# Substitutions in a helical minibinder against ribosomal protein uS17

The target is bacterial uS17, an RNA-binding protein of the small ribosomal subunit.

Target sequence: MSENIENTETVAKATQRHRRQLTGEVVSKVPKSKTAVVKVTRTYLHPQYRKYVRRSKKYMTHDENDTTEVGDIIVIEECRPVSKRKRWRLRSIVRKNI

Starting binder sequence: HHHHSEEAIEKFIKEILELIIEFVKSQLKYIKRFIKKAKEEGVSIEEVLEFIEDIVESIVLFIEYLIDEYKEFLAQ

Here is the predicted structure of the unmutated complex.
């Protein structure tokens, strides 16, 4: 019987709310620096023109074991800065490139 | 004894060249994927412009990374 585990999970979930997760595509790689650049695209309705607009942003992402390839769809997670320009890390791979 | 010798400079330059080769290979792969998409599905002018922006932004990020590597080498 592990009923106290539920309280631990609740605390962990609340703590995890401070770490944003994004899904995007790997667009470039520098394996020796354990870096992948991930493009995250979002679509929103422009409030004044009522037209859908696409915007993308690129995130430098730490890939410790060089498991990603250009074209992979991955989830990245915000983390303490690994370096001056890297504040995101690989969380999981959603889909390997085709 | 840990000076920037001619050998240390040569080793650093070779490492930079390797990083450049890796980056170029990744960009060629990204280009190939875009060409495949264009051939199979077609692409709009807006998608072409976004693709060009992706290439340019990746180059800028890589140049900034190389500058950081050079500064780190000088600090040794």
């Amino acid at each position: 019987m592990s009923e106290n585990i539920e309280n631990t999970e609740t605390v962990a979930k609340a703590t995890q709310r401070h770490r944003r997760q994004l899904t995007g595509e790997v667009v470039s790689k520098v394996p020796k620096s354990k870096t992948a650049v991930v493009k995250v695209t979002r679509t929103y309705l422009h409030p004044q023109y009522r037209k859908y607009v696409r915007r993308s942003k690129k995130y430098m992402t730490h890939d410790e074991n060089d498991t990603t390839e250009v074209g992979d769809i991955i989830v990245i997670e915000e983390c303490r800065p690994v370096s001056k320009r890297k504040r995101w890390r690989l969380r999981s791979i959603v889909r390997k490139n085709i | 004894h840990h000076h920037h010798s001619e050998e240390a400079i040569e080793k650093f330059i070779k490492e930079i060249l390797e990083l450049i080769i890796e980056f170029v290979k990744s960009q060629l792969k990204y280009i190939k994927r875009f060409i495949k998409k264009a051939k199979e599905e077609g692409v709009s002018i807006e998608e072409v412009l976004e693709f060009i922006e992706d290439i340019v932004e990746s180059i800028v990020l890589f140049i900034e990374y190389l500058i950081d590597e050079y500064k780190e080498f000088l600090a040794q």

The site centres on the target's strand from Glu25 to Val30 and the short helical turn from Pro31 to Ser33. Neighbouring strands contribute Val37, Lys39, Arg54, Lys58 and Met60, and loops add Glu69, Val70, Lys84, Arg85, Asn97 and Ile98. The 76-residue binder faces this surface with two helices.

All structures and effects on binding described here come from computational prediction, not from measurement. Each variant is made from, and compared with, the best design so far, called the parent. Substituted positions always belong to the binder.

## Tyr65His

Predicted affinity falls with Tyr65His. In the parent, Tyr65 on the second helix rests against target Ser33, while the variant has no reliable modelled placement. Histidine's smaller, more polar ring may cover this end of the target's turn less well. The tyrosine stays.

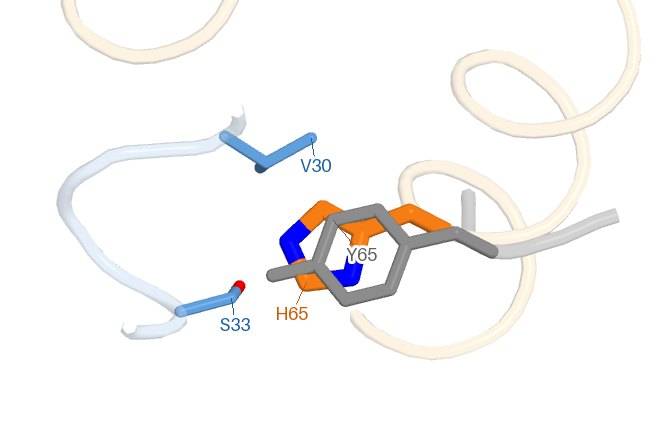
Tyr65His beside target Val30 and Ser33, with the old side chain in gray, the new one in orange and target residues in blue. In every panel, a dashed line is a polar contact in that particular model; the text counts only contacts that most of the models share.

## Phe23Tyr/Ser26Val

Together, Phe23Tyr and Ser26Val lower predicted affinity sharply. Both are on the first helix, where Phe23 grazes target Ser28 and Lys29, and Ser26 sits against the same residues and hydrogen-bonds to the Lys29 backbone. The variant cannot be placed with confidence. Valine has no hydroxyl for such a bond, and tyrosine adds one that may lack a partner, so either could be responsible.

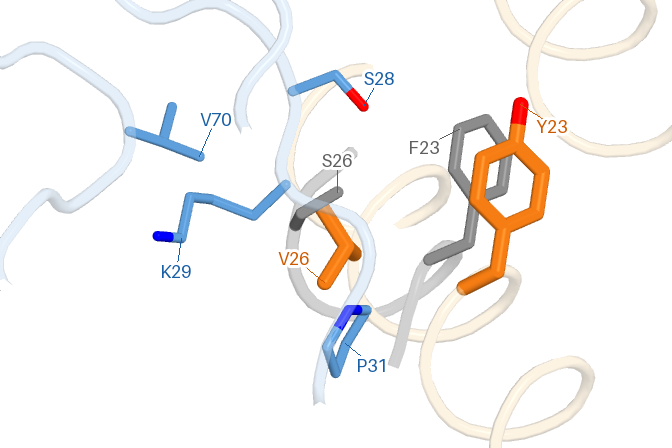
Ser26Val and Phe23Tyr with target Ser28, Lys29, Pro31 and Val70.

## Lys36Arg/Asp68Asn

Lys36Arg/Asp68Asn brings a large fall in predicted affinity. Lys36, on the first helix, only brushes target Ile98, whereas Asp68, on the second, forms salt bridges with target Lys84 and Arg85. Asparagine keeps aspartate's shape but removes its charge. That makes it the likelier cause, although the substitutions are not separated and the variant's pose is uncertain.

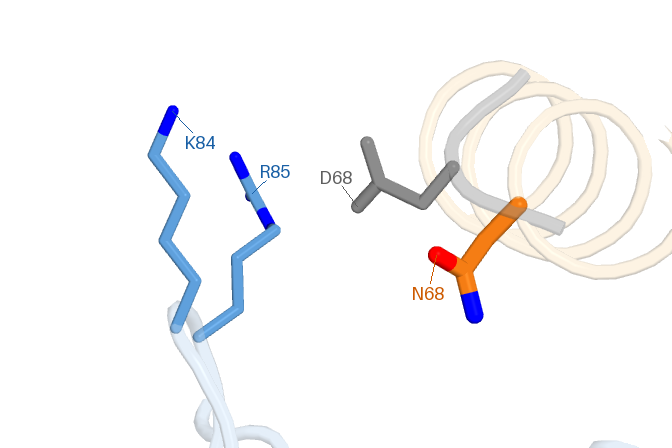
Asp68Asn next to target Lys84 and Arg85.

## Asp68Lys

With Asp68Lys alone, predicted affinity falls steeply. A positive side chain replaces the acid that pairs with target Lys84 and Arg85, and no dependable pose emerges. The loss of those salt bridges, perhaps compounded by repulsion from the basic loop, is a reasonable explanation.

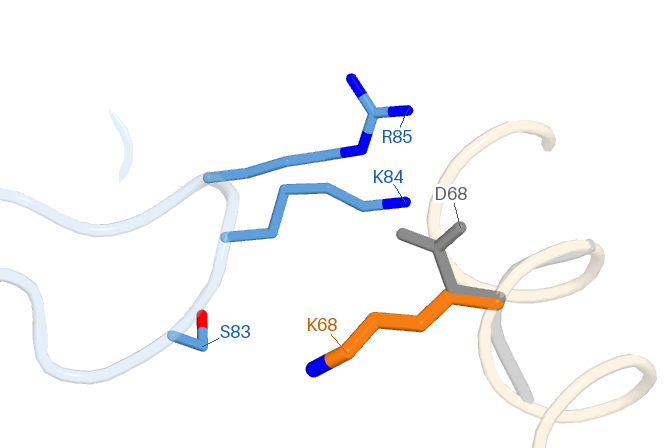
Asp68Lys laid onto the parent's pose, with target Ser83, Lys84 and Arg85.

## Lys36Tyr

Lys36Tyr leaves predicted affinity essentially unchanged. The lysine's faint contact with target Ile98 gives way to a tyrosine with no consistent target contact, while binder Arg33 gains a hydrogen bond to target Asn97. Position 36 appears peripheral, and the substitution is not carried forward.

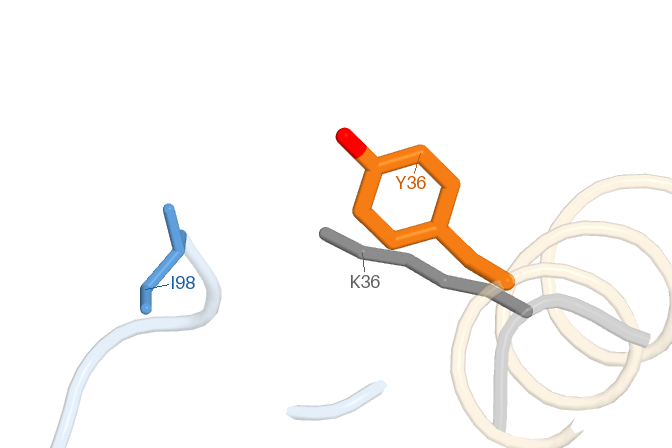
Lys36Tyr near target Ile98.

## Asp68Tyr

Predicted affinity drops far below the parent's with Asp68Tyr. An aromatic ring can in principle lie against lysine or arginine, but it cannot replace the salt bridges to target Lys84 and Arg85, and the model finds no convincing pose. Neutral and positive replacements both fare badly, suggesting that losing the aspartate matters more than repulsion alone.

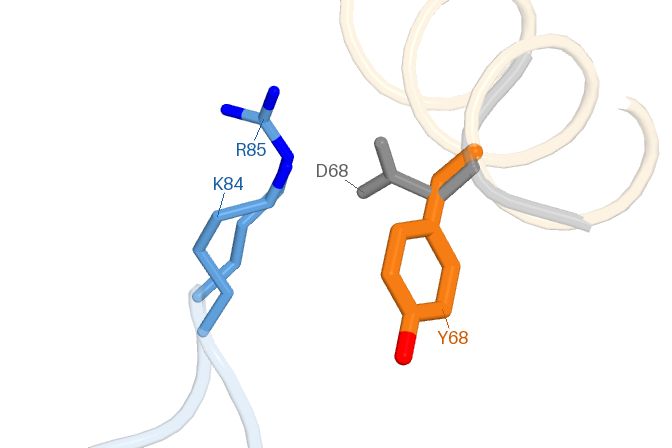
Asp68Tyr superimposed on the parent's pose, beside target Lys84 and Arg85.

## Leu19Asp

Leu19Asp lowers predicted affinity. Leu19, on the first helix, lies against target Lys32, and the variant's placement is unresolved. An acid near a lysine might look attractive, but binder Glu18 already forms a salt bridge there. Leucine probably supplies nonpolar contact with the lysine's hydrocarbon stem, which a short, charged aspartate cannot match.

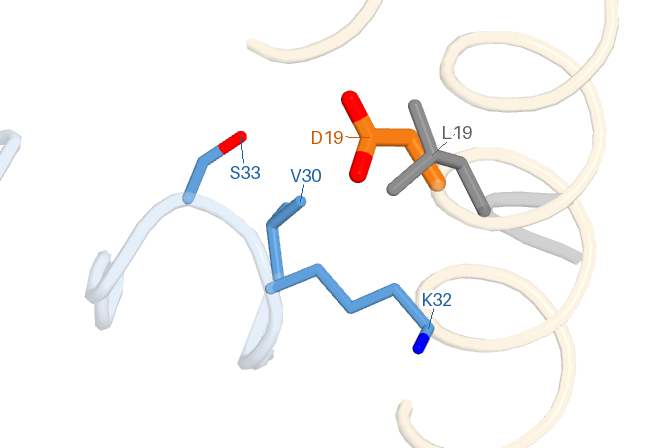
Leu19Asp with target Val30, Lys32 and Ser33.

## Glu64Lys

Predicted affinity rises with Glu64Lys. On the second helix, Glu64 both lies against target Arg85 and forms a salt bridge with it. Lysine keeps the side-by-side contact but loses the charge pairing, so the contacts do not explain the gain. A modelled salt bridge is evidently not always worth preserving. This variant becomes the parent.

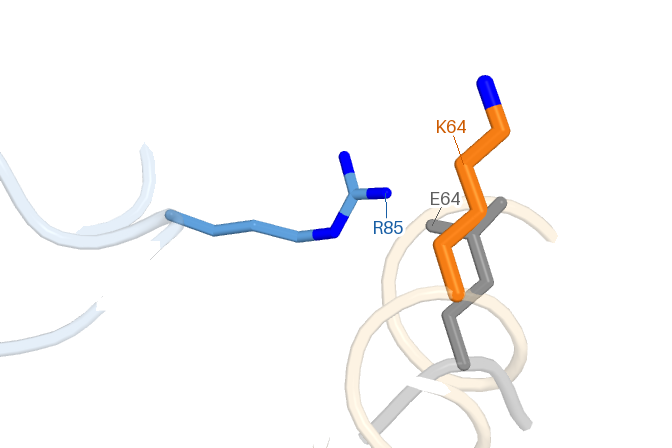
Glu64Lys alongside target Arg85.

## Arg33His/Asp54Trp

The combination Arg33His/Asp54Trp makes predicted affinity fall heavily. In the current parent, Arg33 on the first helix forms a salt bridge with target Glu25 and touches Val70, Gly71 and Asn97. Asp54, on the second helix, pairs with target Lys39 and Lys58. The variant has no trustworthy pose. Histidine lacks arginine's reach and steady charge, and tryptophan puts neutral bulk in place of a small acid, so both are plausible causes.

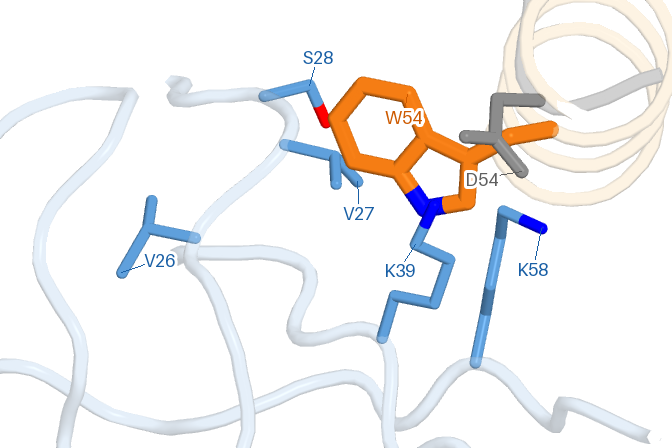
Asp54Trp laid onto the parent's pose, with target Val26, Val27, Ser28, Lys39 and Lys58.

## Leu19Ile/Leu61Asn

A large loss of predicted affinity follows Leu19Ile/Leu61Asn. The parent's Leu19 contacts target Lys32, and Leu61 on the second helix contacts target Lys58; the variant's contacts cannot be assigned reliably. Isoleucine stays nonpolar but branches closer to the backbone, while asparagine makes a nonpolar position polar. Either could loosen the fit, and their shares are unknown.

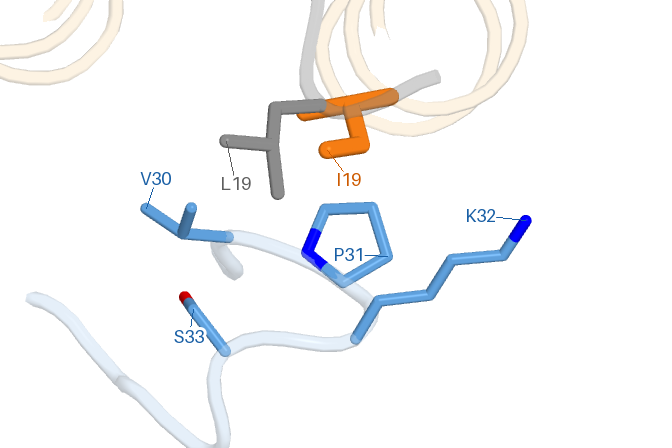
Leu19Ile near target Val30, Pro31, Lys32 and Ser33.

## Phe23Arg

Phe23Arg sends predicted affinity sharply down. Phe23 makes only light contact with target Ser28, Lys29 and Val30, yet the model cannot settle on a pose without it. Those contacts alone do not account for so large an effect. The ring may fill a sheltered space between the proteins where extra polarity, especially a charge, is costly.

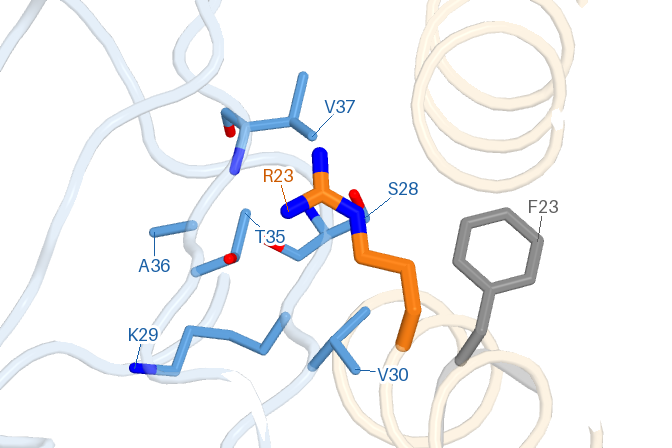
Phe23Arg superimposed on the parent's pose, among target Ser28, Lys29, Val30, Thr35, Ala36 and Val37.

## Lys29Tyr

Predicted affinity falls when Lys29Tyr is introduced. Binder Lys29, on the first helix, forms a salt bridge with target Glu69 and leans on Val70. Tyrosine retains the Val70 contact but loses the salt bridge, which probably explains the fall. Lysine suits this spot because its stem can meet the valine while its charged tip reaches the acid.

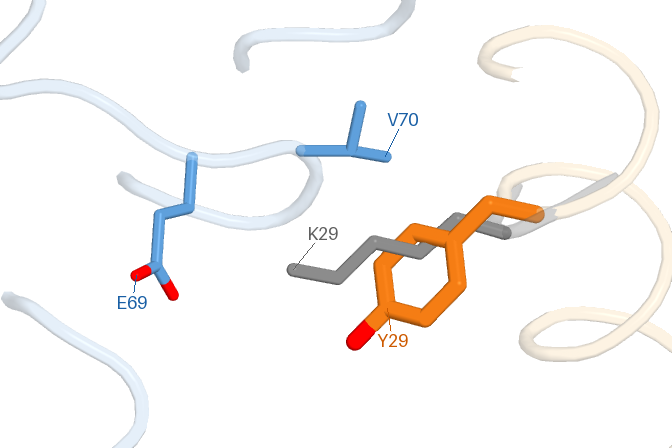
Lys29Tyr beside target Glu69 and Val70.

## Glu22Phe/Gln27Arg

Glu22Phe/Gln27Arg lowers predicted affinity by a wide margin. On the first helix, Glu22 nestles against target Pro31 and Lys32 and hydrogen-bonds to the Lys32 backbone, while Gln27 skims target Val27 and Ser28. No clear pose is found for the variant. Phenylalanine cannot make the backbone bond, and arginine brings charge to an uncharged patch, but neither substitution is tested alone.

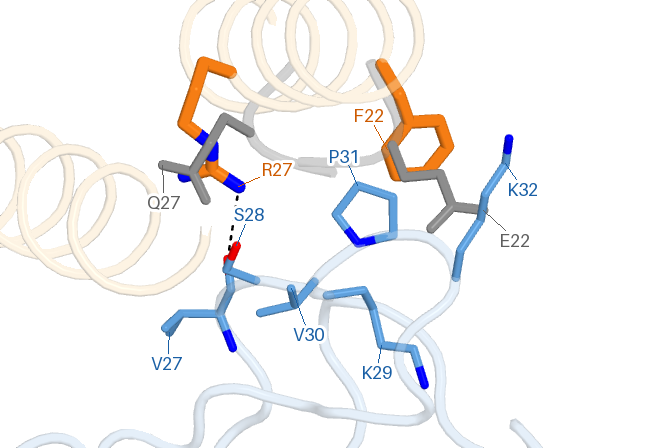
Glu22Phe and Gln27Arg along the target stretch from Val27 to Lys32.

## Glu22Val/Phe62Met

For Glu22Val/Phe62Met, predicted affinity falls a long way. Valine cannot reproduce the hydrogen bond from Glu22 to the backbone of target Lys32. On the second helix, flexible methionine replaces the Phe62 ring that covers target Val30. The variant's placement is uncertain. Both replacements of Glu22 accompany large falls, which hints that its bond matters, though each comes with another substitution.

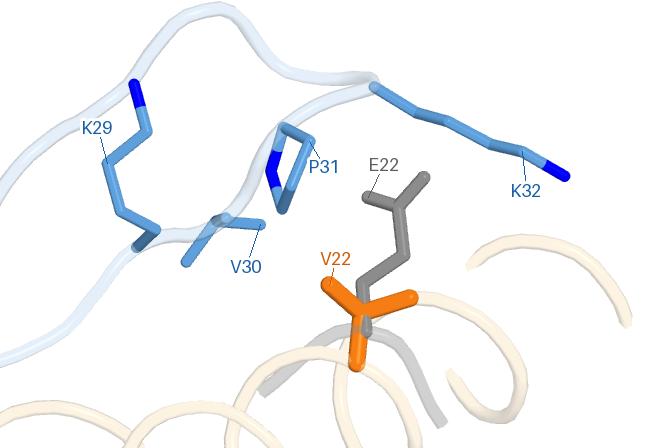
Glu22Val with target Lys29, Val30, Pro31 and Lys32.

## Asp54Glu/Lys64Glu

Predicted affinity is much lower with Asp54Glu/Lys64Glu. The first substitution lengthens the acid paired with target Lys39 and Lys58, and the second reverses the earlier gain beside target Arg85. No reliable pose results. Because the reversal alone should cost less than this, Asp54Glu probably contributes, suggesting that length matters at position 54 as well as charge.

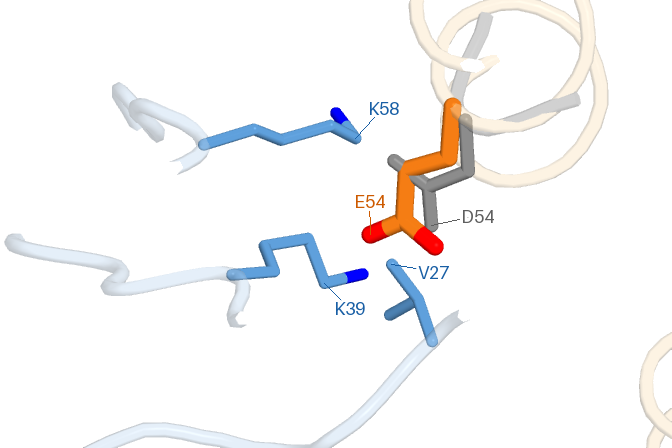
Asp54Glu laid onto the parent's pose, with target Val27, Lys39 and Lys58.

## Ser58Glu

Ser58Glu causes a steep fall in predicted affinity. Binder Ser58, on the second helix, just reaches target Val27, Ser28 and Lys58, and the glutamate variant is not placed convincingly. Although the target lysine offers an opposite charge, the larger side chain may crowd the strand or bury an acid against it. Light contact need not mean spare room.

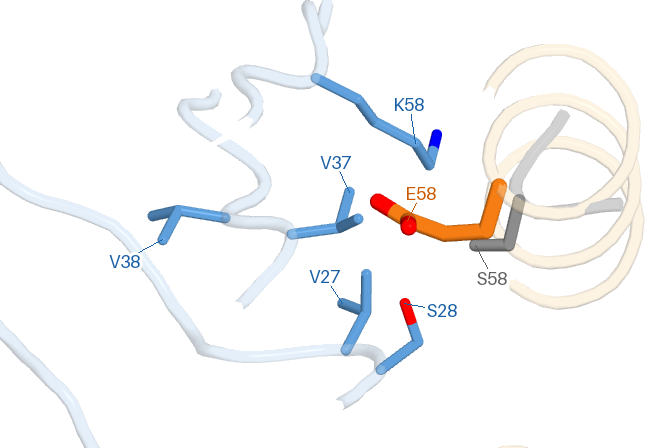
Ser58Glu superimposed on the parent's pose, with target Val27, Ser28, Val37, Val38 and Lys58.

## Tyr30Trp

With Tyr30Trp, predicted affinity falls markedly. Tyr30, on the first helix, lies across target Val27 and Val70, whereas the variant's pose is left in doubt. Tryptophan is also aromatic, so the fall suggests a need for tyrosine's particular shape or its hydroxyl.

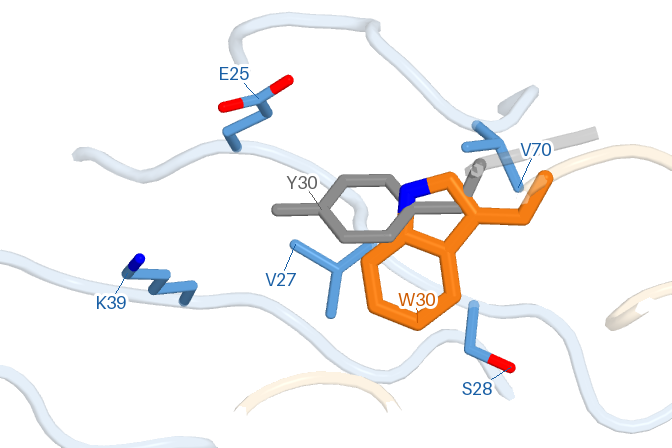
Tyr30Trp among target Glu25, Val27, Ser28, Lys39 and Val70.

## Tyr30Met/Asp68Glu

Tyr30Met/Asp68Glu cuts predicted affinity severely. Methionine removes the ring from target Val27 and Val70, and glutamate lengthens the acid that, in this parent, pairs with target Arg85. The model gives no firm placement. Both positions are sensitive to single substitutions, so this result cannot be assigned to either one.

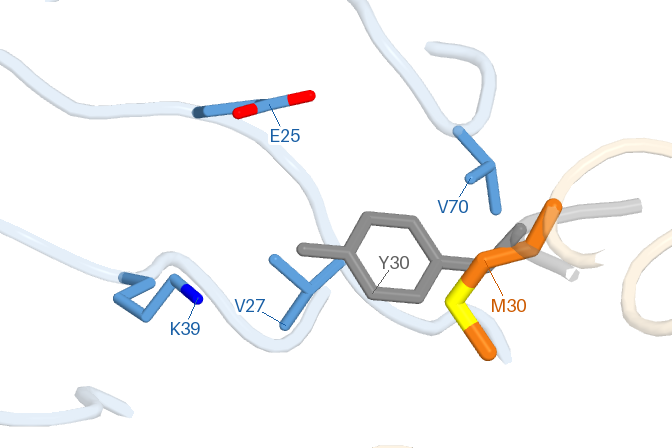
Tyr30Met with target Glu25, Val27, Lys39 and Val70.

## Gln27Ile/Lys37Arg

Predicted affinity rises strongly with Gln27Ile/Lys37Arg, both on the first helix. Where Gln27 only skims target Val27 and Ser28, isoleucine sits firmly against Ser28. Lys37 has no persistent target contact, while arginine just reaches target Glu25. Closer nonpolar packing and a weak attraction to the acid could both help, but neither is isolated. The gain comes even though binder Lys64 now lies close to the like charge of target Arg85. Both substitutions are kept.

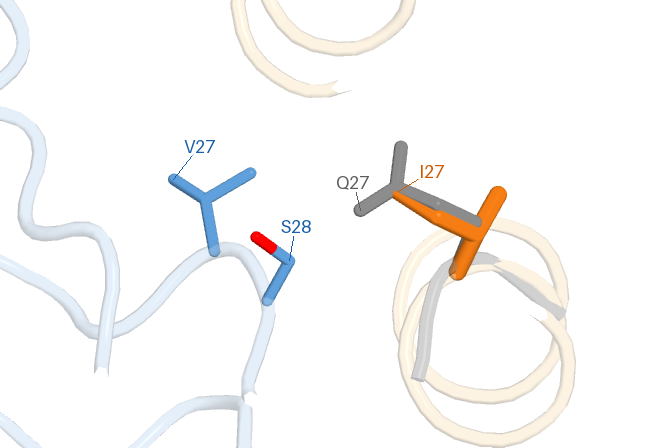
Gln27Ile beside target Val27 and Ser28.

## The resulting design

The best design is Gln27Ile/Lys37Arg/Glu64Lys. Its predicted affinity is far above that of the starting binder, and its interface is modelled with confidence.

Final binder sequence: HHHHSEEAIEKFIKEILELIIEFVKSILKYIKRFIKRAKEEGVSIEEVLEFIEDIVESIVLFIKYLIDEYKEFLAQ

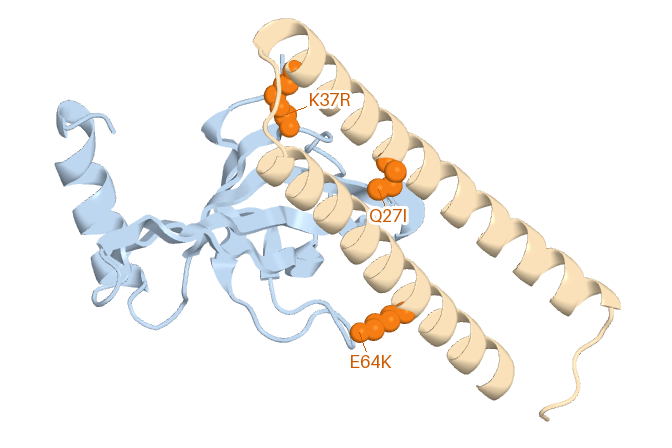
The whole final complex, with the target in pale blue, the binder in pale orange and side chains that differ from the start as orange spheres.

## What this target wants from a binder

The predictions favor a closely fitted, largely nonpolar centre. In the final model, binder Leu19, Phe23 and Phe62 gather around target Val30, Ile27 meets target Ser28, and Leu61 contacts target Val37 and Met60. Tyrosine is favored at position 30, where it covers target Val27 and Val70 and hydrogen-bonds to Lys39. It is also favored at position 65, where it hydrogen-bonds to target Ser33. Binder Glu22 and Ser26 bond to the target backbone at Lys32 and Lys29, and seem worth retaining, although they are only tested in double substitutions.

Around this centre, the modelled interface mostly matches opposite charges. Binder Asp68 pairs with target Lys84 and Arg85, and Asp54 with target Lys39 and Lys58; aspartate fares best at both positions. Binder Glu18, Glu50 and Glu57 add salt bridges that remain untested. On the side bearing target Glu25 and Glu69, long basic side chains appear suitable, most clearly binder Lys29 and more tentatively Arg33 and Arg37. Position 64 is the exception, favoring lysine over glutamate despite the nearby target arginine, while position 36 accepts lysine or tyrosine about equally.

The predictions argue against removing the acid at position 68, enlarging the ring at 30 or shrinking the one at 65. They also disfavor the charged replacements tried at positions 19, 23 and 58, even where a target lysine is nearby.